Scientist: A methionine sits on a strand of our target, an intracellular proteinase inhibitor BsuPI domain-containing protein, and a nanobody is modelled against the surface around it.

The target: MPKYTHANSANEGTFTPFLITDKEVVLTSVIAMHVSPGNRIILQMEVGWEKPMNWDMGEIEIVLRKDAPDGPVVYWTLESCFVSAHTIVEQVEIGENPVHVYYLSVLSSEHRAIIVGPYLLKCTVME

The starting nanobody: QVQLQESGGGLVQAGGSLRLSCAASGNISSNDPMGWYRQAPGKEREFVAAILSDGDADYADSVKGRFTISRDNAKNTVYLQMNSLKPEDTAVYYCASFNFDYWGQGTQVTVSS

Predicted complex (target, then binder):
């Protein structure tokens, strides 16, 4: 049963689309509060992105980090697209402390991704 | 660039009270979660309290019932009211903004027995 939820998002059109590079960029973060040890924390991630014109295929790494923007990686995926994508992924974490912070970040080692939105990071604390 | 400035630390007798303030400047959103951590000499930095923009807050077990976190979004300022202070609360207290891991310089709190 959910006892707490927190989300941050940006809709398409609310920011200027930008090319990402091999340097990791934090898109947004969420804070999980009211956590008891052993509670499940469901982290939902969404990233709207597209391939740059000078590539035949887009490529993006999506990273979820715990407690600091350079903290431990708790989720990683490599995704591709031929034109554009709305990537939706999920991770389950186990709570240890009353508060945990999670950071959603992205990178593309060969500069094959433009962030266009929407993007979202949502946490749900389950009893 | 976000800058966080703590104030209000000092020396207080056990059982006393202090109120810490953290003023944020720069492009910090009033929607960003903010909080307090502390570090005693020779110990790891530990969580004290956190607060959302809507006022929802949580605390470390060691301070629940004694400390109250609050915020004034118009002033972009977060407060920590510390009551019933114990010598164990002696530490440098750091303000944090969680969106991009910004930290203040810290303010010393010393609780004498």
């Amino acid at each position: 049963m959910p006892k707490y939820t927190h989300a941050n998002s940006a809709n398409e059109g609310t920011f200027t689309p930008f090319l990402i590079t091999d340097k990791e960029v934090v898109l947004t973060s969420v804070i999980a509060m009211h956590v008891s040890p052993g509670n499940r924390i469901i982290l939902q991630m969404e990233v709207g992105w597209e391939k740059p014109m000078n590539w035949d295929m887009g490529e993006i790494e999506i990273v979820l980090r715990k407690d600091a923007p350079d903290g431990p990686v708790v989720y990683w995926t490599l995704e591709s697209c031929f034109v554009s994508a709305h990537t939706i992924v999920e991770q389950v974490e186990i709570g240890e402390n009353p508060v945990h912070v999670y950071y959603l970040s992205v990178l593309s080692s060969e500069h094959r991704a433009i962030i266009v939105g929407p993007y979202l990071l949502k946490c749900t604390v389950m009893e | 660039q976000v800058q966080l400035q703590e104030s209000g630390g000092g020396l207080v007798q056990a059982g006393g009270s202090l109120r810490l303030s953290c003023a944020a400047s720069g492009n910090i959103s009033s929607n960003d979660p903010m909080g307090w951590y502390r570090q005693a000499p020779g110990k790891e930095r530990e969580f004290v309290a956190a607060i959302l923009s809507d006022g929802d807050a949580d605390y470390a077990d060691s301070v629940k019932g004694r400390f109250t976190i609050s915020r004034d979004n118009a002033k972009n300022t977060v407060y920590l009211q510390m009551n019933s202070l114990k010598p164990e609360d002696t530490a440098v207290y750091y303000c944090a903004s969680f969106n991009f891991d910004y930290w203040g310089q810290g303010t010393q709190v010393t609780v004498s027995s």

Numbering runs sequentially along each chain, without an antibody scheme. How do they meet?

Colleague: The structures and binding effects here are a model's informed guesses, computed rather than measured. The binder's CDR2 loop covers that methionine, Met33, and neighbouring His34. CDR1 touches target Ile31, framework Phe47 meets target Val99, and CDR3 reaches target Ile31, Val101 and Pro69.

Scientist: What happens to binding in the mutant with D58N and F100A?

Colleague: It likely goes down. In CDR2, Asp58 lies against target Met33 and His34 and hydrogen-bonds to the His34 backbone, while Phe100 in CDR3 only grazes target Val26. The mutant cannot be placed reliably, and neither substitution can be singled out.

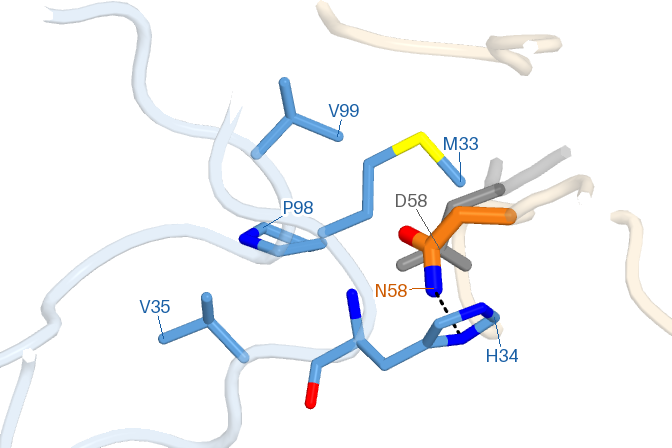
D58N, with the old side chain gray, the new one orange, and target residues including Met33 and His34 blue. These views use one predicted model apiece and draw its polar contacts as dashes; some don't hold up in repeat predictions, and the text doesn't count them.

Scientist: Good or bad for binding: F98G?

Colleague: Bad, by prediction, so the start remains the running best. Phe98 in CDR3 rests on target Ile31 and Val101. Glycine has no side chain to cover that hydrophobic surface, which may be why no convincing pose emerges.

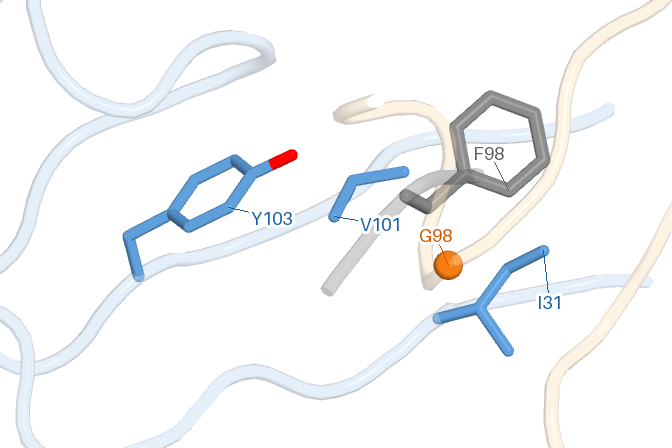
F98G beside target Ile31, Val101 and Tyr103.

Scientist: Would you keep the D101Y mutant or drop it?

Colleague: Keep it; predicted binding improves, making it the running best. Asp101 in CDR3 touches target Pro69, whereas tyrosine also reaches Ala68 and Tyr103. A ring probably suits that ledge better than a short, charged group. Binder Asp58 also gains a hydrogen bond to target His34.

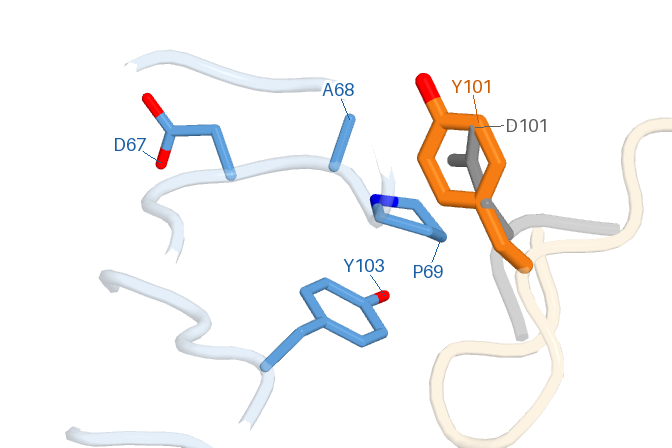
D101Y near target Ala68, Pro69 and Tyr103.

Scientist: Would a mutant with D58S and N99F outcompete the running best?

Colleague: Yes, by a wide predicted margin, and both substitutions carry forward. Asn99 in CDR3 hardly reaches the target, but phenylalanine spreads over its His6, Ser29, Val30, Ile31 and Val101. Binder Ser58 keeps target Met33 while losing the aspartate's bonds to His34. Elsewhere, binder Phe47, Leu52 and Phe98 pick up target Pro98, Ile31 and Val99, respectively. Burying more strand surface plausibly helps, though the substitutions' shares cannot be separated here.

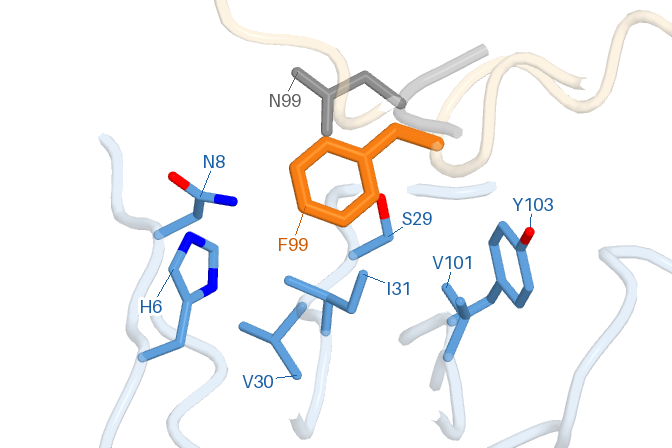
N99F among target His6, Ser29, Val30, Ile31 and Val101.

Scientist: Would F99I hurt how this binder sticks to the target?

Colleague: Yes, it's predicted to hurt badly. Isoleucine makes a backbone hydrogen bond to target Ser29 but loses the ring's packing, and binder Leu52 trades target Ile31 for Tyr4. Being hydrophobic is apparently not enough at this position.

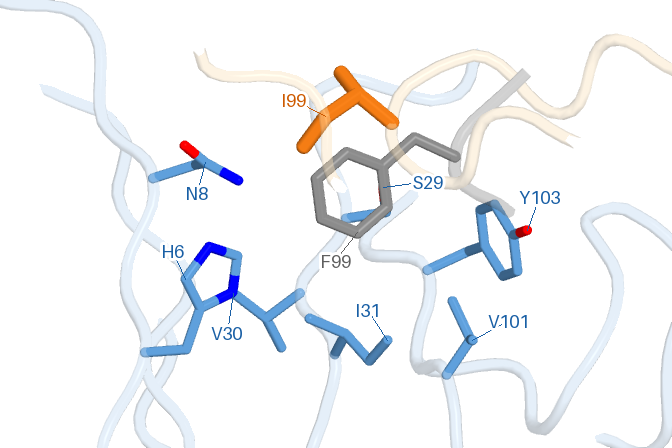
F99I with target His6, Ser29 and Ile31.

Scientist: What happens to binding with S58Y?

Colleague: It likely drops sharply. Binder Ser58 nestles against target Met33, and with tyrosine there the complex has no dependable arrangement. The ring is probably too bulky for this spot.

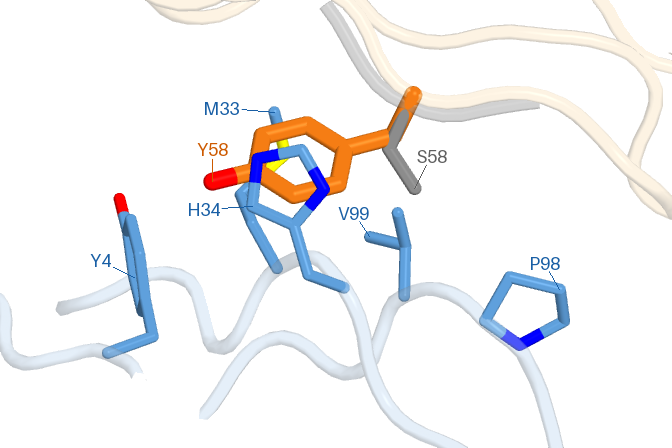
S58Y laid onto the earlier design's pose, near target Met33, His34 and Pro98.

Scientist: Are A50L and F99R together good or bad for binding?

Colleague: Very bad, the model suggests. Ala50 in CDR2 just brushes target Met33 and Val99, while binder Phe99 covers the patch around target Ile31. Leucine might crowd the interface, or arginine might bury a charge, but the mutant's placement is too uncertain to tell.

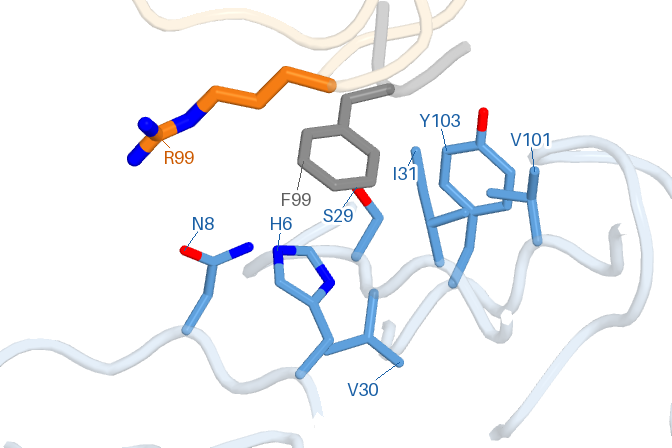
F99R alongside target Ser29, Ile31 and Val101.

Scientist: Keep or drop F100S?

Colleague: Keep it; binding is expected to improve, and it becomes the running best. Neither phenylalanine nor serine at this CDR3 position touches the target consistently, so their contacts don't explain the gain.

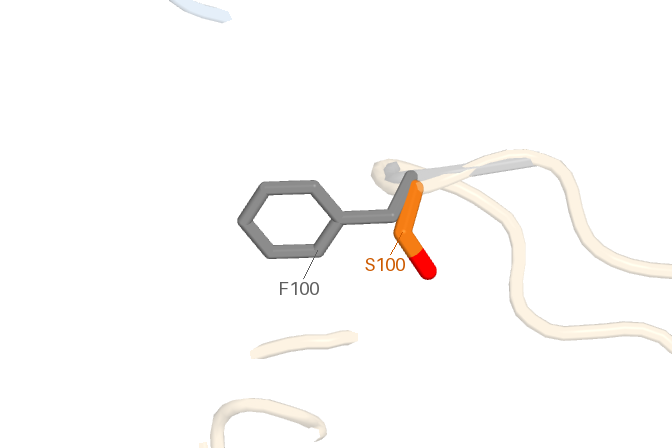
F100S, with no target residue close enough to draw.

Scientist: Would the I28L mutant outcompete the running best?

Colleague: Plausibly not; they are predicted to be evenly matched, so Ile28 stays. This is a conservative swap in CDR1, and neither side chain makes lasting contact with the target.

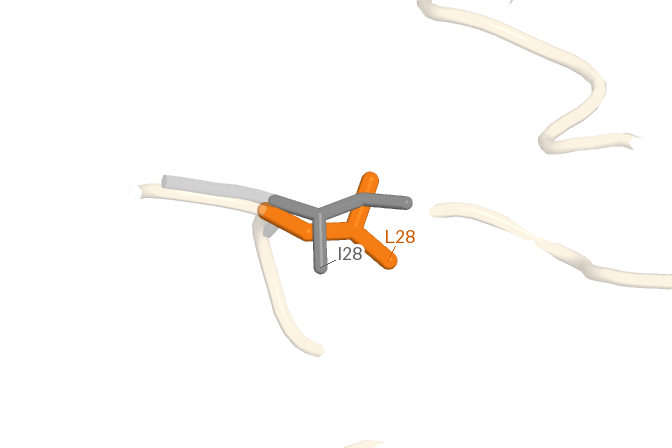
I28L, with no target residue in range.

Scientist: Would F99L hurt the binder's grip?

Colleague: Yes, it's predicted to hurt. Leucine holds on to target Ser29 and Val30, with a backbone hydrogen bond to Ser29, but misses His6, Ile31 and Val101. Binder Leu52 also leaves target Ile31, and binder Ser58 leaves Met33. A branched chain seems unable to span what a flat ring covers.

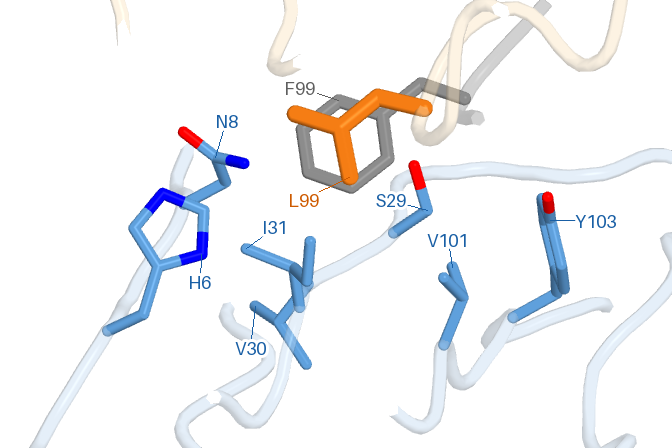
F99L near target Ser29, Val30 and Ile31.

Scientist: What happens to binding with A57Q plus F98N?

Colleague: It likely falls a long way, and no trustworthy pose remains. Ala57 in CDR2 only skims target Met33 and His34. Binder Phe98 now covers target Ile31, Val99 and Val101, with a backbone hydrogen bond to Tyr103. Losing that ring is the likelier cause, given F98G, but the glutamine may contribute.

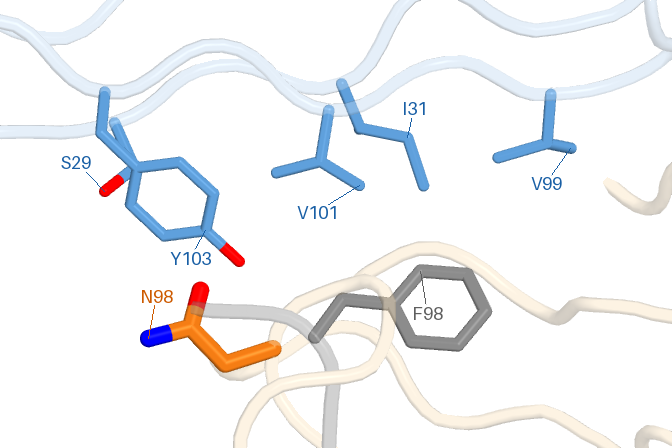
F98N laid onto the earlier design's pose, beside target Ile31, Val99 and Val101.

Scientist: Good or bad for binding: S58L with F99M?

Colleague: Very bad, as modelled. In the running best, Ser58 touches target Met33 and hydrogen-bonds to the His34 backbone, while binder Phe99 lies across the strands. The mutant's contacts are uncertain; added bulk at 58, the missing ring at 99, or both could be responsible.

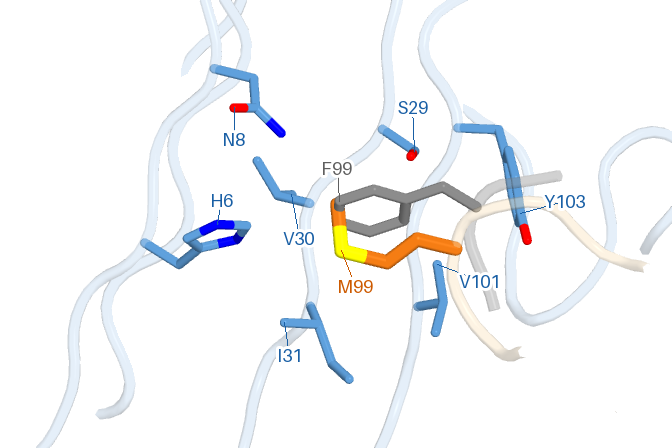
F99M with target His6, Val30 and Ile31.

Scientist: Would you keep or drop the mutant with S58D and Y101M?

Colleague: Drop it; predicted binding suffers greatly. Aspartate bonds to target His34 and touches Pro98 but leaves Met33. Methionine keeps target Pro69 and exchanges Ala68 for Val26 and Tyr103. Meanwhile, binder Phe47 loses target Pro98 and binder Phe99 loses target Val101. The new contacts apparently fail to compensate, though neither substitution can be blamed alone.

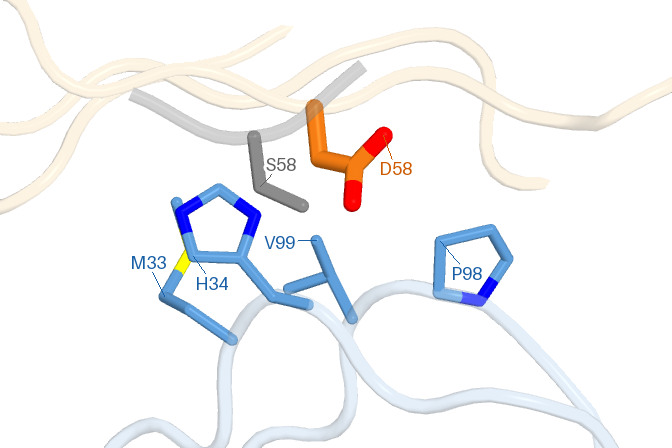
S58D beside target Met33, His34 and Pro98.

Scientist: Would Y59F outcompete the running best for the target?

Colleague: Probably not; their computed binding is about level, and Tyr59 stays. Either ring at this CDR2 position only grazes target Pro98, so the hydroxyl seems dispensable.

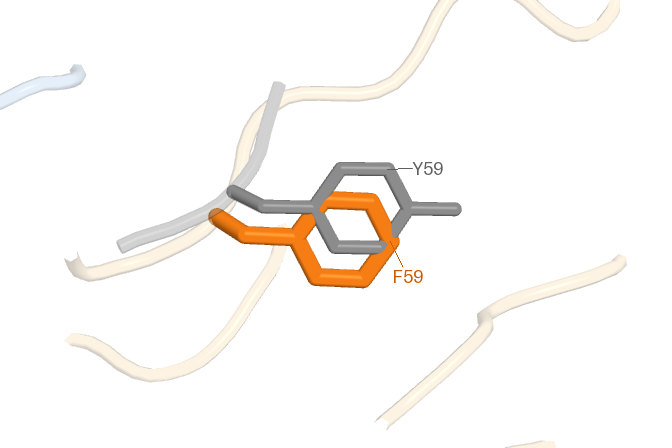
Y59F, with no target residue near enough to show.

Scientist: Would S58A hurt how the binder sticks?

Colleague: No, likely no real effect, so Ser58 remains. Alanine keeps the contact with target Met33 and gives up the hydrogen bond to the His34 backbone. That suggests small size matters more here than the bond.

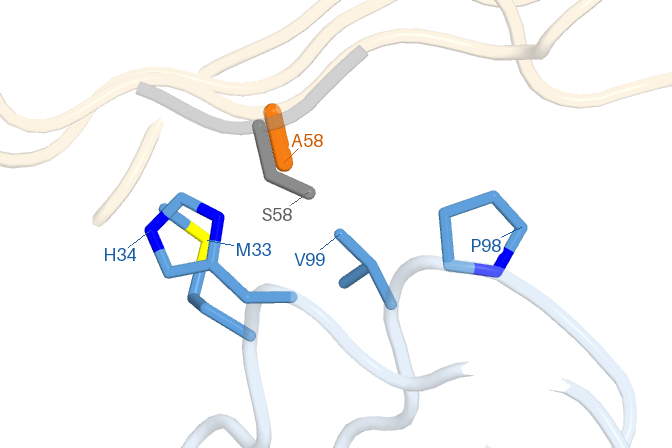
S58A near target Met33 and His34.

Scientist: What happens to binding with Y59W and Y101N?

Colleague: It likely goes down. Tryptophan loses the faint contact with target Pro98, and asparagine keeps target Pro69 but not Ala68. Binder Leu52 slips off target Ile31, although binder Phe99 gains a backbone hydrogen bond to target Tyr103. Less coverage of the target loop may matter, but the substitutions are confounded.

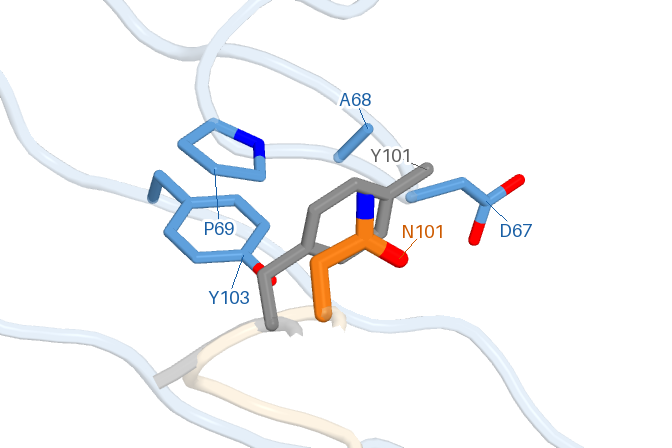
Y101N with target Ala68, Pro69 and Tyr103.

Scientist: Good or bad for binding: F99Y?

Colleague: Neither, by prediction, so Phe99 stays. Tyrosine still covers target Ser29, Val30, Ile31 and Val101. It loses target His6 but hydrogen-bonds to Asn8 and the Ile31 backbone. The shared aromatic ring appears to be what counts.

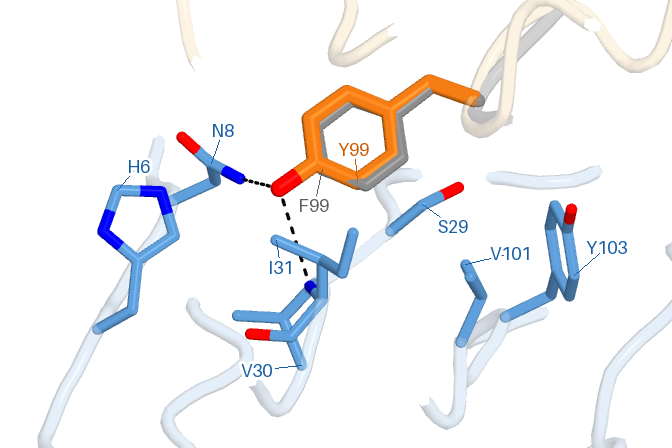
F99Y among target Asn8, Ser29, Ile31 and Val101.

Scientist: Which design comes out best overall?

Colleague: The one carrying D58S, N99F, F100S and D101Y. It is predicted to bind far better than the start, with a confidently modelled interface.

Its sequence: QVQLQESGGGLVQAGGSLRLSCAASGNISSNDPMGWYRQAPGKEREFVAAILSDGDASYADSVKGRFTISRDNAKNTVYLQMNSLKPEDTAVYYCASFFSYYWGQGTQVTVSS

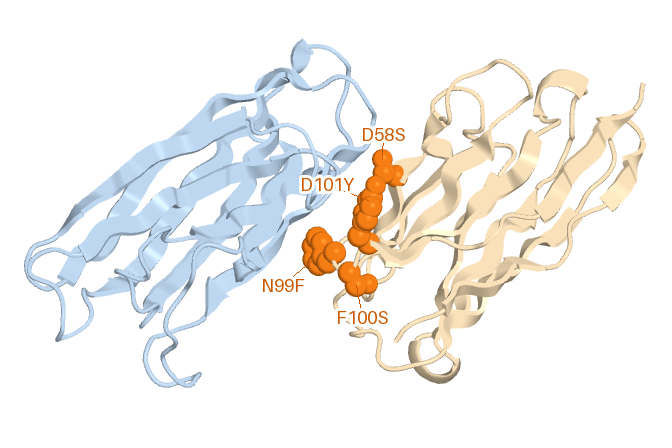
The final complex, with the target pale blue, the binder pale orange, and side chains that differ from the start as orange spheres.

Scientist: So what does this target want from a binder?

Colleague: The predictions favor aromatic rings in CDR3: Phe98 over target Ile31, Val99 and Val101; phenylalanine or tyrosine at 99 across target Ser29, Val30 and Ile31; and Tyr101 against target Ala68 and Pro69. They favor a small residue at binder position 58, serine or alanine, beside target Met33, and serine over phenylalanine at 100, for unclear reasons. Binder Pro33, Phe47, Leu52 and Asp56 complete the interface, though no mutant tests them. The predictions argue against a bulky side chain at 58, stripping the ring from 98, or replacing the ring at 99 with a branched hydrophobic chain.